The small ribosomal subunit protein bS6 from Fokinia poses a mixed chemical problem. The strands at this site present hydrophobic side chains (valine, tryptophan, phenylalanine, methionine, leucine) right beside arginine and lysine, so a binder has to bury greasy surface while accommodating positive charge. All structures and rankings here are computed, and none has been checked by experiment.

Target: MRFYKVVIGLRHDMSSHDIENTIFSVRNMMEKKDCKVMQLERWGMRDLKYKVKNGMSAYFVIFGIECDGPRVKELTHYFSVHHENIVRFMVLSTRYSFPVVEESVAA

Starting nanobody: QVQLQESGGGLVQAGGSLRLSCAASGNSDALKPMGWYRQAPGKEREFVAAIFDFGLTKYADSVKGRFTISRDNAKNTVYLQMNSLKPEDTAVYYCASGFGEYWGQGTQVTVSS

In silico complex, binder last:
Amino acid sequence: MRFYKVVIGLRHDMSSHDIENTIFSVRNMMEKKDCKVMQLERWGMRDLKYKVKNGMSAYFVIFGIECDGPRVKELTHYFSVHHENIVRFMVLSTRYSFPVVEESVAA
Amino acid sequence: QVQLQESGGGLVQAGGSLRLSCAASGNSDALKPMGWYRQAPGKEREFVAAIFDFGLTKYADSVKGRFTISRDNAKNTVYLQMNSLKPEDTAVYYCASGFGEYWGQGTQVTVSS
């Protein structure tokens, strides 16, 4: 078991309802795979201003999870095939929390 | 492996500006999120700002509007432009990558009144 940060960017043109449903679905999928969701941080809408091409907006959410390596690989596959609503994702091992504002969840 | 080297710290009067740099070496996904933290004497290390290789940024509320984080992906270098500095900004500033997996050695910033 190790700690990971999972960064997910969602399409900017989704309704708030669809954004929350997607977050809930991702959290449930993580828990179903025995990943413990420790933190959930909604960073909200962001413009991506460091791209060479046209700028892009996305709604960012960050999960802090405790999970094992094989389950993290399954998460990566899920995000790769869930491309319709997820425009960007990143999974990194870590022991340090990035933002100072977070939503805690019970194990 | 990732190595991080900070530069640009120093002594400045209140209201002044400084620009910190963090040069990263290595070829790792841990370089995708990079950021700055600071630690004042007798306090815990606190988040300042972060930037991803694709341009996503976040700032601590205490520095919003005064500090700007930027990144040159070709040089693997992250910058922190600090404007309107206050004595409360006095701290050792640390560069970090990979959500704190790797740390630089820190650079001192001192803001005199």

Numbering runs sequentially along each chain, with no antibody scheme. Initially, the nanobody's CDR2 residues Phe52, Phe54 and Leu56 cover a patch that includes target Val7, Trp43 and Phe60, while CDR1 and CDR3 meet at target Leu92. Each mutant is made from, and compared with, the best design so far, called the reference.

## Mutant 1: position 54

Phe54→Leu in CDR2 ranks lower. The phenylalanine lies against target Leu48, Phe60 and Arg88, whereas the mutant cannot be placed reliably. Leucine is still hydrophobic, so the ring's size or flat face probably matters.

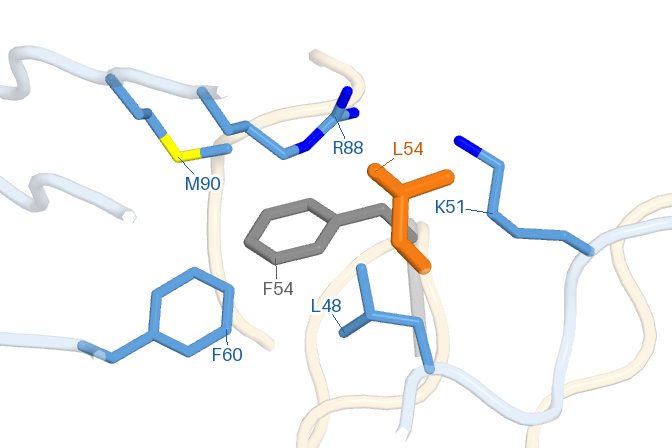
Phe54→Leu overlaid on the earlier pose near target Leu48, Phe60 and Arg88, with the old side chain gray, the new one orange and target residues blue. In every panel, a dashed line is a polar contact in that particular model; the text follows the consensus of the predictions, so the two can differ.

## Mutant 2: positions 32 and 100

Lys32→Arg in CDR1 with Gly100→Met in CDR3 gives a predicted gain. Arginine keeps lysine's contact with target Met90 and also reaches Leu92, while methionine grazes target Tyr96, where glycine had no steady partner. The pose shifts: binder Phe52 picks up target Ile62 and binder Glu101 meets Arg95, while contacts with target Phe98 and Tyr50 are shed. Neither substitution can be credited alone, and both enter the reference.

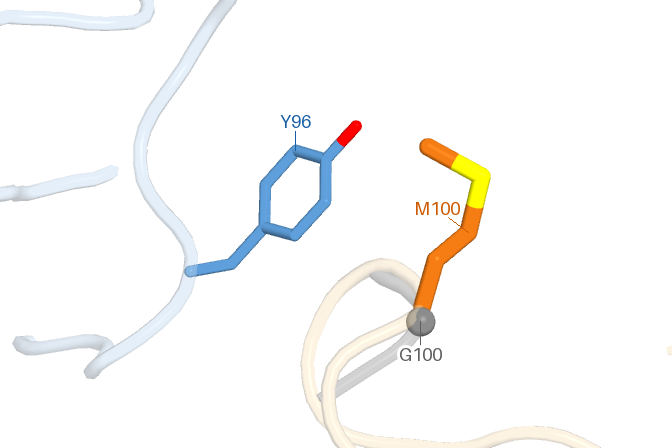
Gly100→Met beside target Tyr96, with the old binder overlaid on the new pose.

## Mutant 3: position 99

Predicted affinity is lower with Phe99→Gly in CDR3. The ring rests on target Lys5 and Leu92, and without it no dependable pose emerges. Glycine presumably leaves that surface uncovered and loosens the loop.

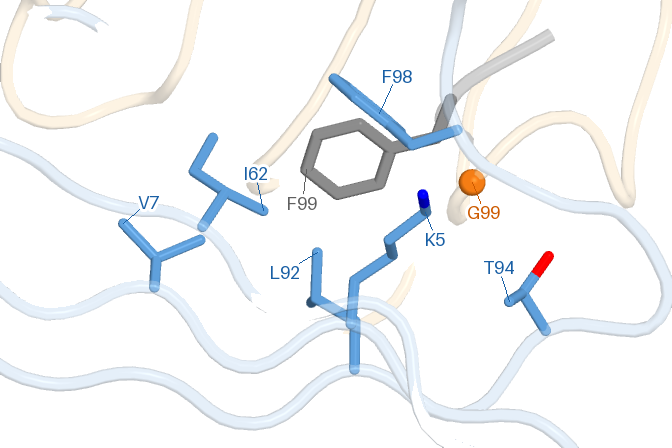
Phe99→Gly among target Lys5, Val7, Leu92 and Thr94.

## Mutant 4: position 57

Thr57→Tyr in CDR2 ranks higher and becomes the reference. Both residues hydrogen-bond to target Arg46 through their backbone, but tyrosine also packs against it. Aromatic rings pair well with arginine's flat, charged end, which may explain the gain.

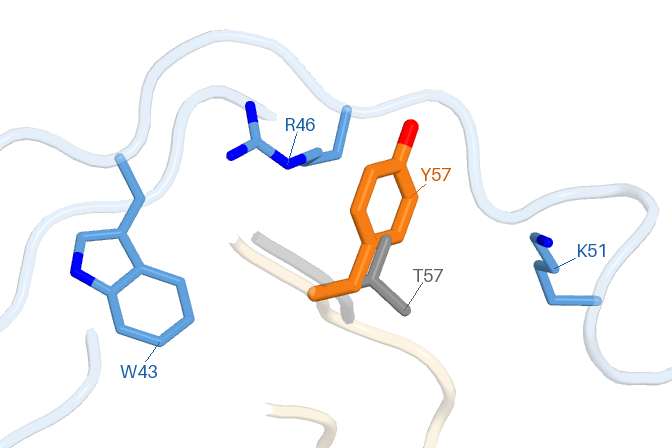
Thr57→Tyr near target Trp43, Arg46 and Lys51.

## Mutant 5: position 56

Leu56→Met in CDR2 brings a large predicted loss. Methionine touches the same target residues, Trp43, Arg46 and Phe60, but the pose moves. Binder Tyr57 stops packing on Arg46, binder Asp29 leaves target Leu92, and binder Lys58 approaches the like-charged Arg46. Leucine's branched shape may set the loop's position in a way a flexible chain cannot.

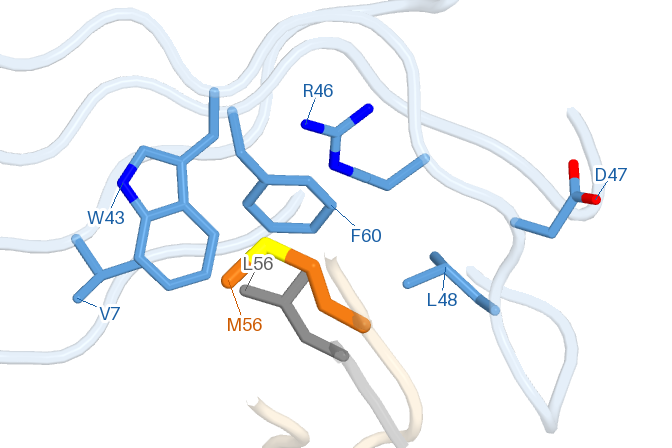
Leu56→Met among target Trp43, Arg46 and Phe60.

## Mutant 6: positions 32 and 54

Arg32→His together with Phe54→Tyr ranks far lower. In the reference, Arg32 contacts target Met90, and Phe54 sits on Leu48, Phe60 and Met90. The mutant's placement is uncertain. Histidine's shorter reach or a hydroxyl in hydrophobic surroundings could be responsible.

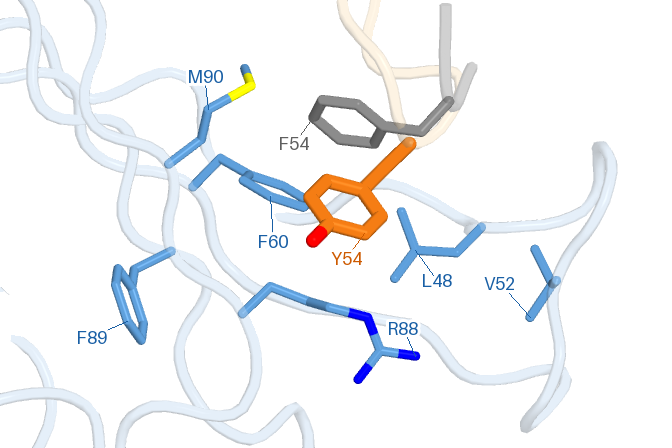
Phe54→Tyr near target Leu48, Phe60, Arg88 and Met90.

## Mutant 7: positions 29 and 54

Pairing Asp29→Leu in CDR1 with Phe54→Tyr makes predicted affinity much lower. Asp29 had touched target Leu92, but the mutant yields no trustworthy pose to compare. Tyr54 is common to this loss and the previous one, which makes it suspect, though it is never tested alone.

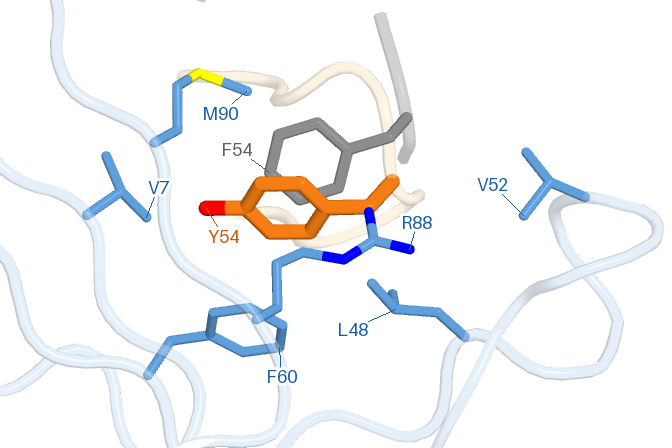
Phe54→Tyr overlaid on the earlier pose, near target Val7, Leu48, Phe60 and Met90.

## Mutant 8: position 57

Tyr57→Leu produces a large predicted loss. Tyrosine supplies packing and a backbone hydrogen bond at target Arg46, while the leucine version has no settled binding mode. Hydrophobic bulk alone seems a poor substitute for a ring beside this arginine.

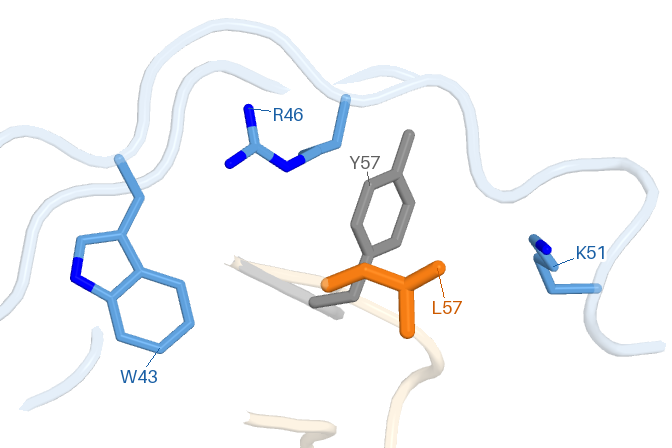
Tyr57→Leu overlaid on the earlier pose, near target Trp43, Arg46 and Lys51.

## Mutant 9: positions 55 and 56

With Gly55→Glu and Leu56→Phe in CDR2, the design ranks far lower. It also docks differently. Gly55 only brushed target Leu48, but Glu55 lands on Tyr96. Phe56 abandons the Trp43 patch for a surface including target Phe3, Lys5, Leu92 and Phe98. The enlarged loop probably no longer fits its original site, and the new contacts do not compensate.

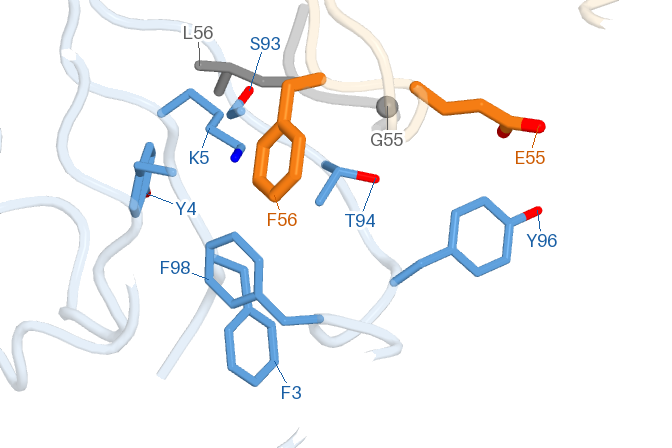
Gly55→Glu and Leu56→Phe near target Phe3, Lys5, Tyr96 and Phe98, with the old binder overlaid on the new pose.

## Mutant 10: position 57

Tyr57→Ser ranks lower. The backbone hydrogen bond to target Arg46 survives, but the packing disappears, supporting the idea that the ring itself contributes. Why serine costs less than leucine is not clear from the contacts.

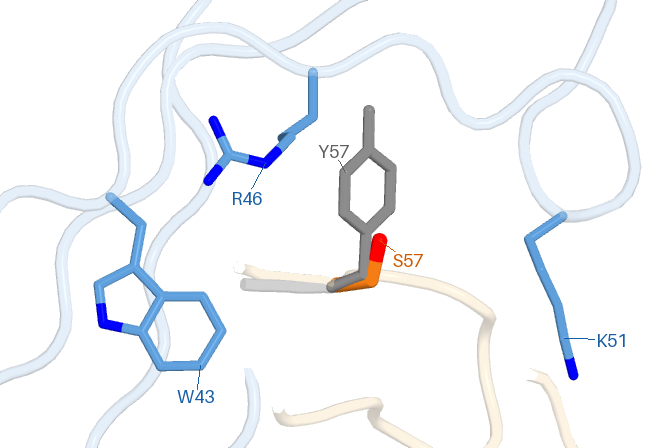
Tyr57→Ser beside target Trp43, Arg46 and Lys51.

## Mutant 11: position 55

Predicted affinity is far lower for Gly55→Trp. Glycine makes only glancing contact with target Leu48, yet its replacement leaves the complex poorly defined. The position may lack room for a side chain, or the turn may need backbone angles that glycine adopts most easily.

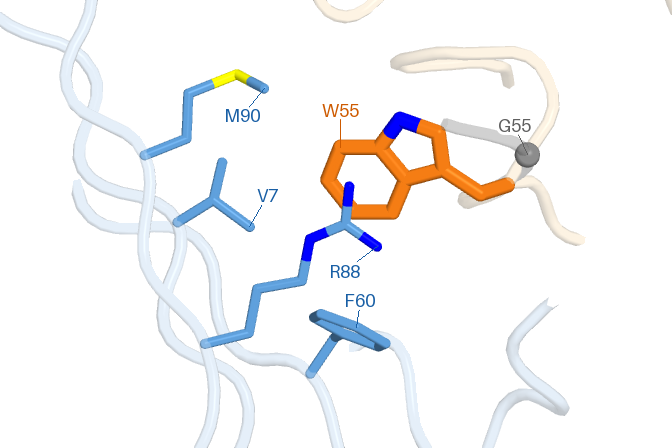
Gly55→Trp near target Val7, Phe60, Arg88 and Met90.

## Mutant 12: positions 29 and 55

Asp29→Lys combined with Gly55→Pro gives a large predicted loss. No reliable pose remains to show what becomes of their contacts with target Leu92 and Leu48. Proline could distort the turn, and lysine adds positive charge near a basic surface, but the effects cannot be separated.

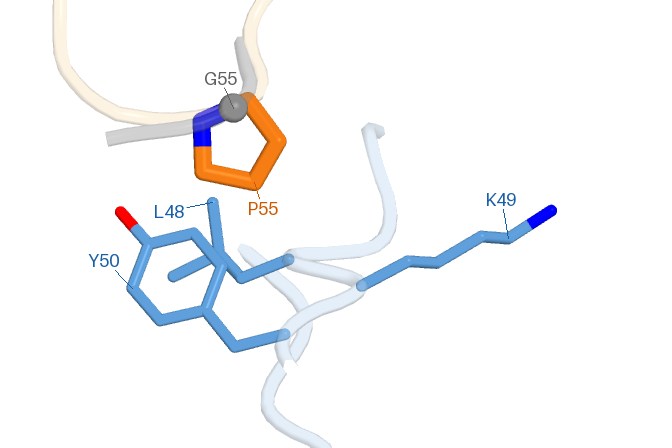
Gly55→Pro beside target Leu48, Lys49 and Tyr50.

## Mutant 13: position 56

Leu56→Tyr ranks far lower. Leucine nestles among target Trp43, Arg46 and Phe60, whereas the tyrosine mutant finds no convincing placement. A larger, rigid ring probably exceeds the space available.

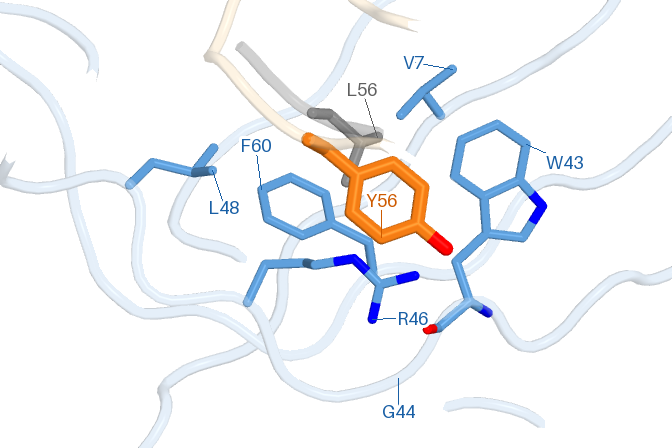
Leu56→Tyr overlaid on the earlier pose, among target Trp43, Arg46 and Phe60.

## Mutant 14: positions 32 and 52

A large predicted loss follows Arg32→Leu with Phe52→His. Arg32 had met target Met90, and Phe52 had covered Val7, Trp43, Ile62 and Met90. The new pose is unresolved. A smaller, polar histidine seems ill suited to that hydrophobic patch, although Leu32 may share the blame.

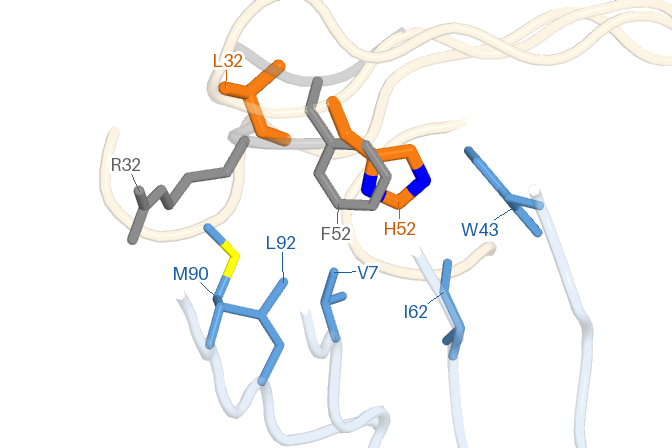
Arg32→Leu and Phe52→His overlaid on the earlier pose, near target Val7, Trp43, Ile62 and Met90.

## Mutant 15: position 56

Leu56→Lys leaves predicted affinity much lower, with no credible docking. Lysine would put a positive charge where leucine contacts target Trp43, Phe60 and the similarly charged Arg46. Since neutral methionine also loses heavily, shape probably matters as well as charge.

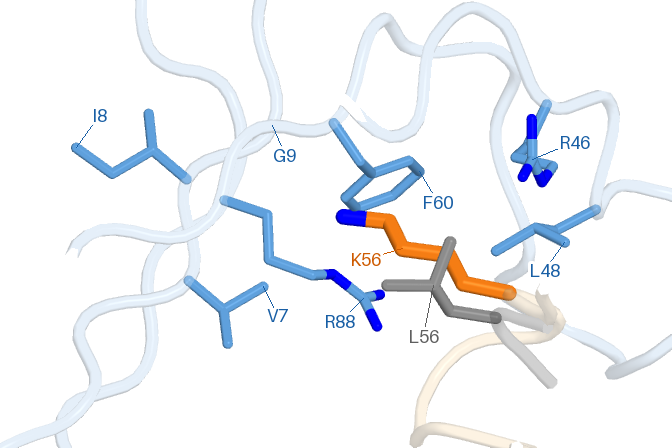
Leu56→Lys overlaid on the earlier pose, near target Arg46, Phe60 and Arg88.

## Mutant 16: positions 57 and 99

Tyr57→Gly plus Phe99→Trp ranks far lower. This removes the ring on target Arg46 and enlarges the one on Lys5 and Leu92, and the resulting pose is uncertain. Other replacements of Tyr57 already lose ground, so this says little about tryptophan at 99.

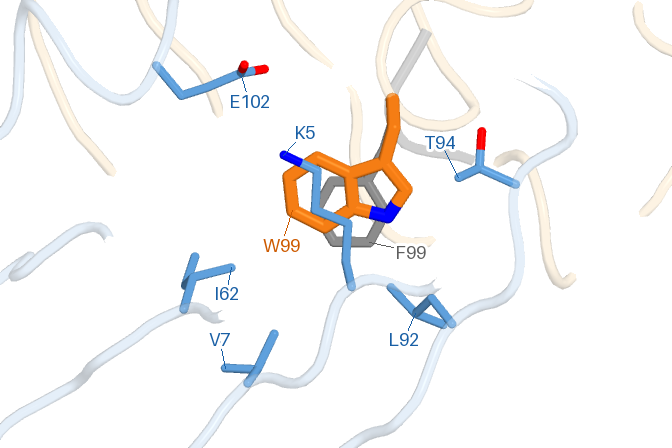
Phe99→Trp near target Lys5, Val7, Ile62 and Leu92.

## Mutant 17: position 101

Glu101→Asp in CDR3 yields a predicted gain and is carried forward. Glutamate simply lay against target Arg95 and Tyr96. Aspartate hydrogen-bonds to Thr94 and to the backbone of Arg95 and Tyr96, and its own backbone bonds to Arg95. The charge is unchanged, so the shorter chain likely positions the carboxylate better. Binder Met100 also settles onto Tyr96, while binder Asp29 loses target Leu92.

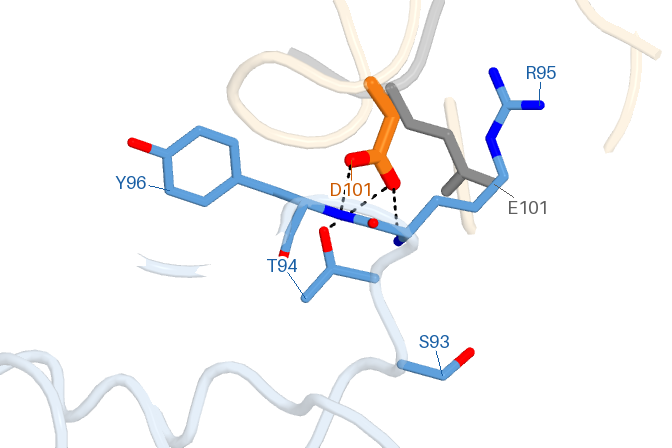
Glu101→Asp beside target Thr94, Arg95 and Tyr96.

## Mutant 18: position 101

Asp101→Gly ranks lower. The hydrogen bonds to the target's Thr94–Tyr96 loop vanish, leaving only slight contact with Arg95. This fits the carboxylate acting as an anchor.

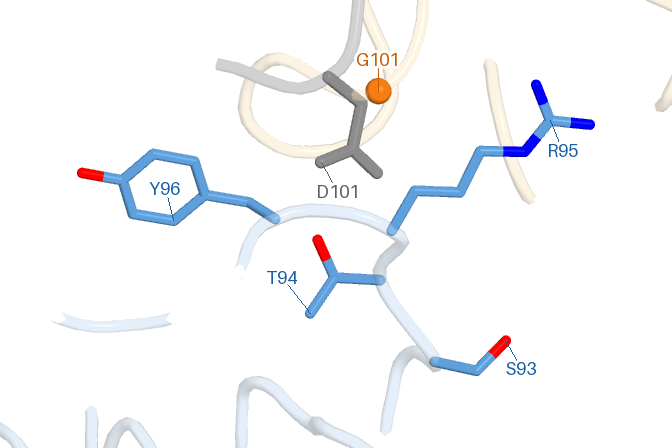
Asp101→Gly beside target Thr94, Arg95 and Tyr96.

## Mutant 19: positions 33 and 102

Predicted affinity is higher with Pro33→Leu in CDR1 and Tyr102→Phe in CDR3, and both are kept. Position 33 trades target Leu92 for Val100, while Phe102 rests on target Arg95 as tyrosine did. In the shifted pose, framework Tyr37 hydrogen-bonds to the backbone of target Val100, and framework Phe47 contacts Val100 and Val101. Binder Met100 leaves Tyr96, and Asp101 gives up its bond to Thr94 and its own backbone bond to Arg95. Engaging the target's tail may outweigh those losses, but neither substitution is tested separately.

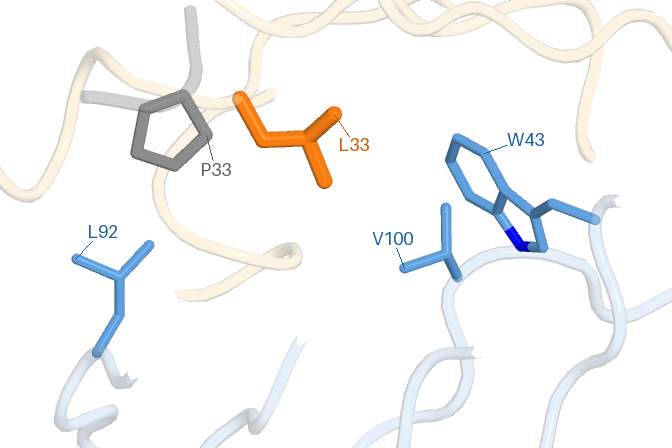
Pro33→Leu near target Trp43, Leu92 and Val100.

## What the target wants

The best design overall is mutant 19, which carries Lys32→Arg, Pro33→Leu, Thr57→Tyr, Gly100→Met, Glu101→Asp and Tyr102→Phe. It ranks far higher than the start, and its interface is predicted with confidence.

Final nanobody: QVQLQESGGGLVQAGGSLRLSCAASGNSDALRLMGWYRQAPGKEREFVAAIFDFGLYKYADSVKGRFTISRDNAKNTVYLQMNSLKPEDTAVYYCASGFMDFWGQGTQVTVSS

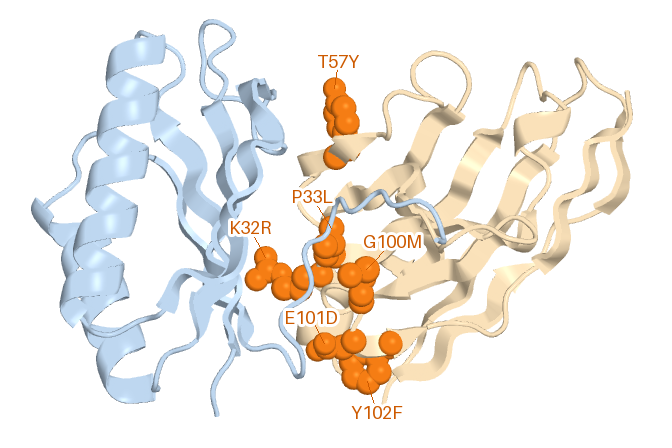
The final complex, with the target pale blue, the binder pale orange and side chains that differ from the start as orange spheres.

The predictions favor a closely fitted hydrophobic CDR2: phenylalanines at 52 and 54 over the patch around target Val7, Trp43 and Phe60, glycine at 55, and leucine at 56. The case for Phe52 is weaker, since it changes only in a pair. Tyrosine at 57 suits target Arg46. In CDR3, they favor phenylalanine at 99 against target Lys5 and Leu92, and a short carboxylate at 101 bonding to the backbone of target Arg95 and Tyr96. Arg32, Leu33, Met100 and Phe102 belong to the best combination, but their individual contributions are unknown.

They disfavor shrinking Phe54 or Phe99, removing the ring at 57, stripping the side chain from 101, adding bulk at 55, and putting a flexible, aromatic or positive residue at 56. Even a swap between similar hydrophobic residues can be costly in these models, so shape deserves as much attention as chemical class.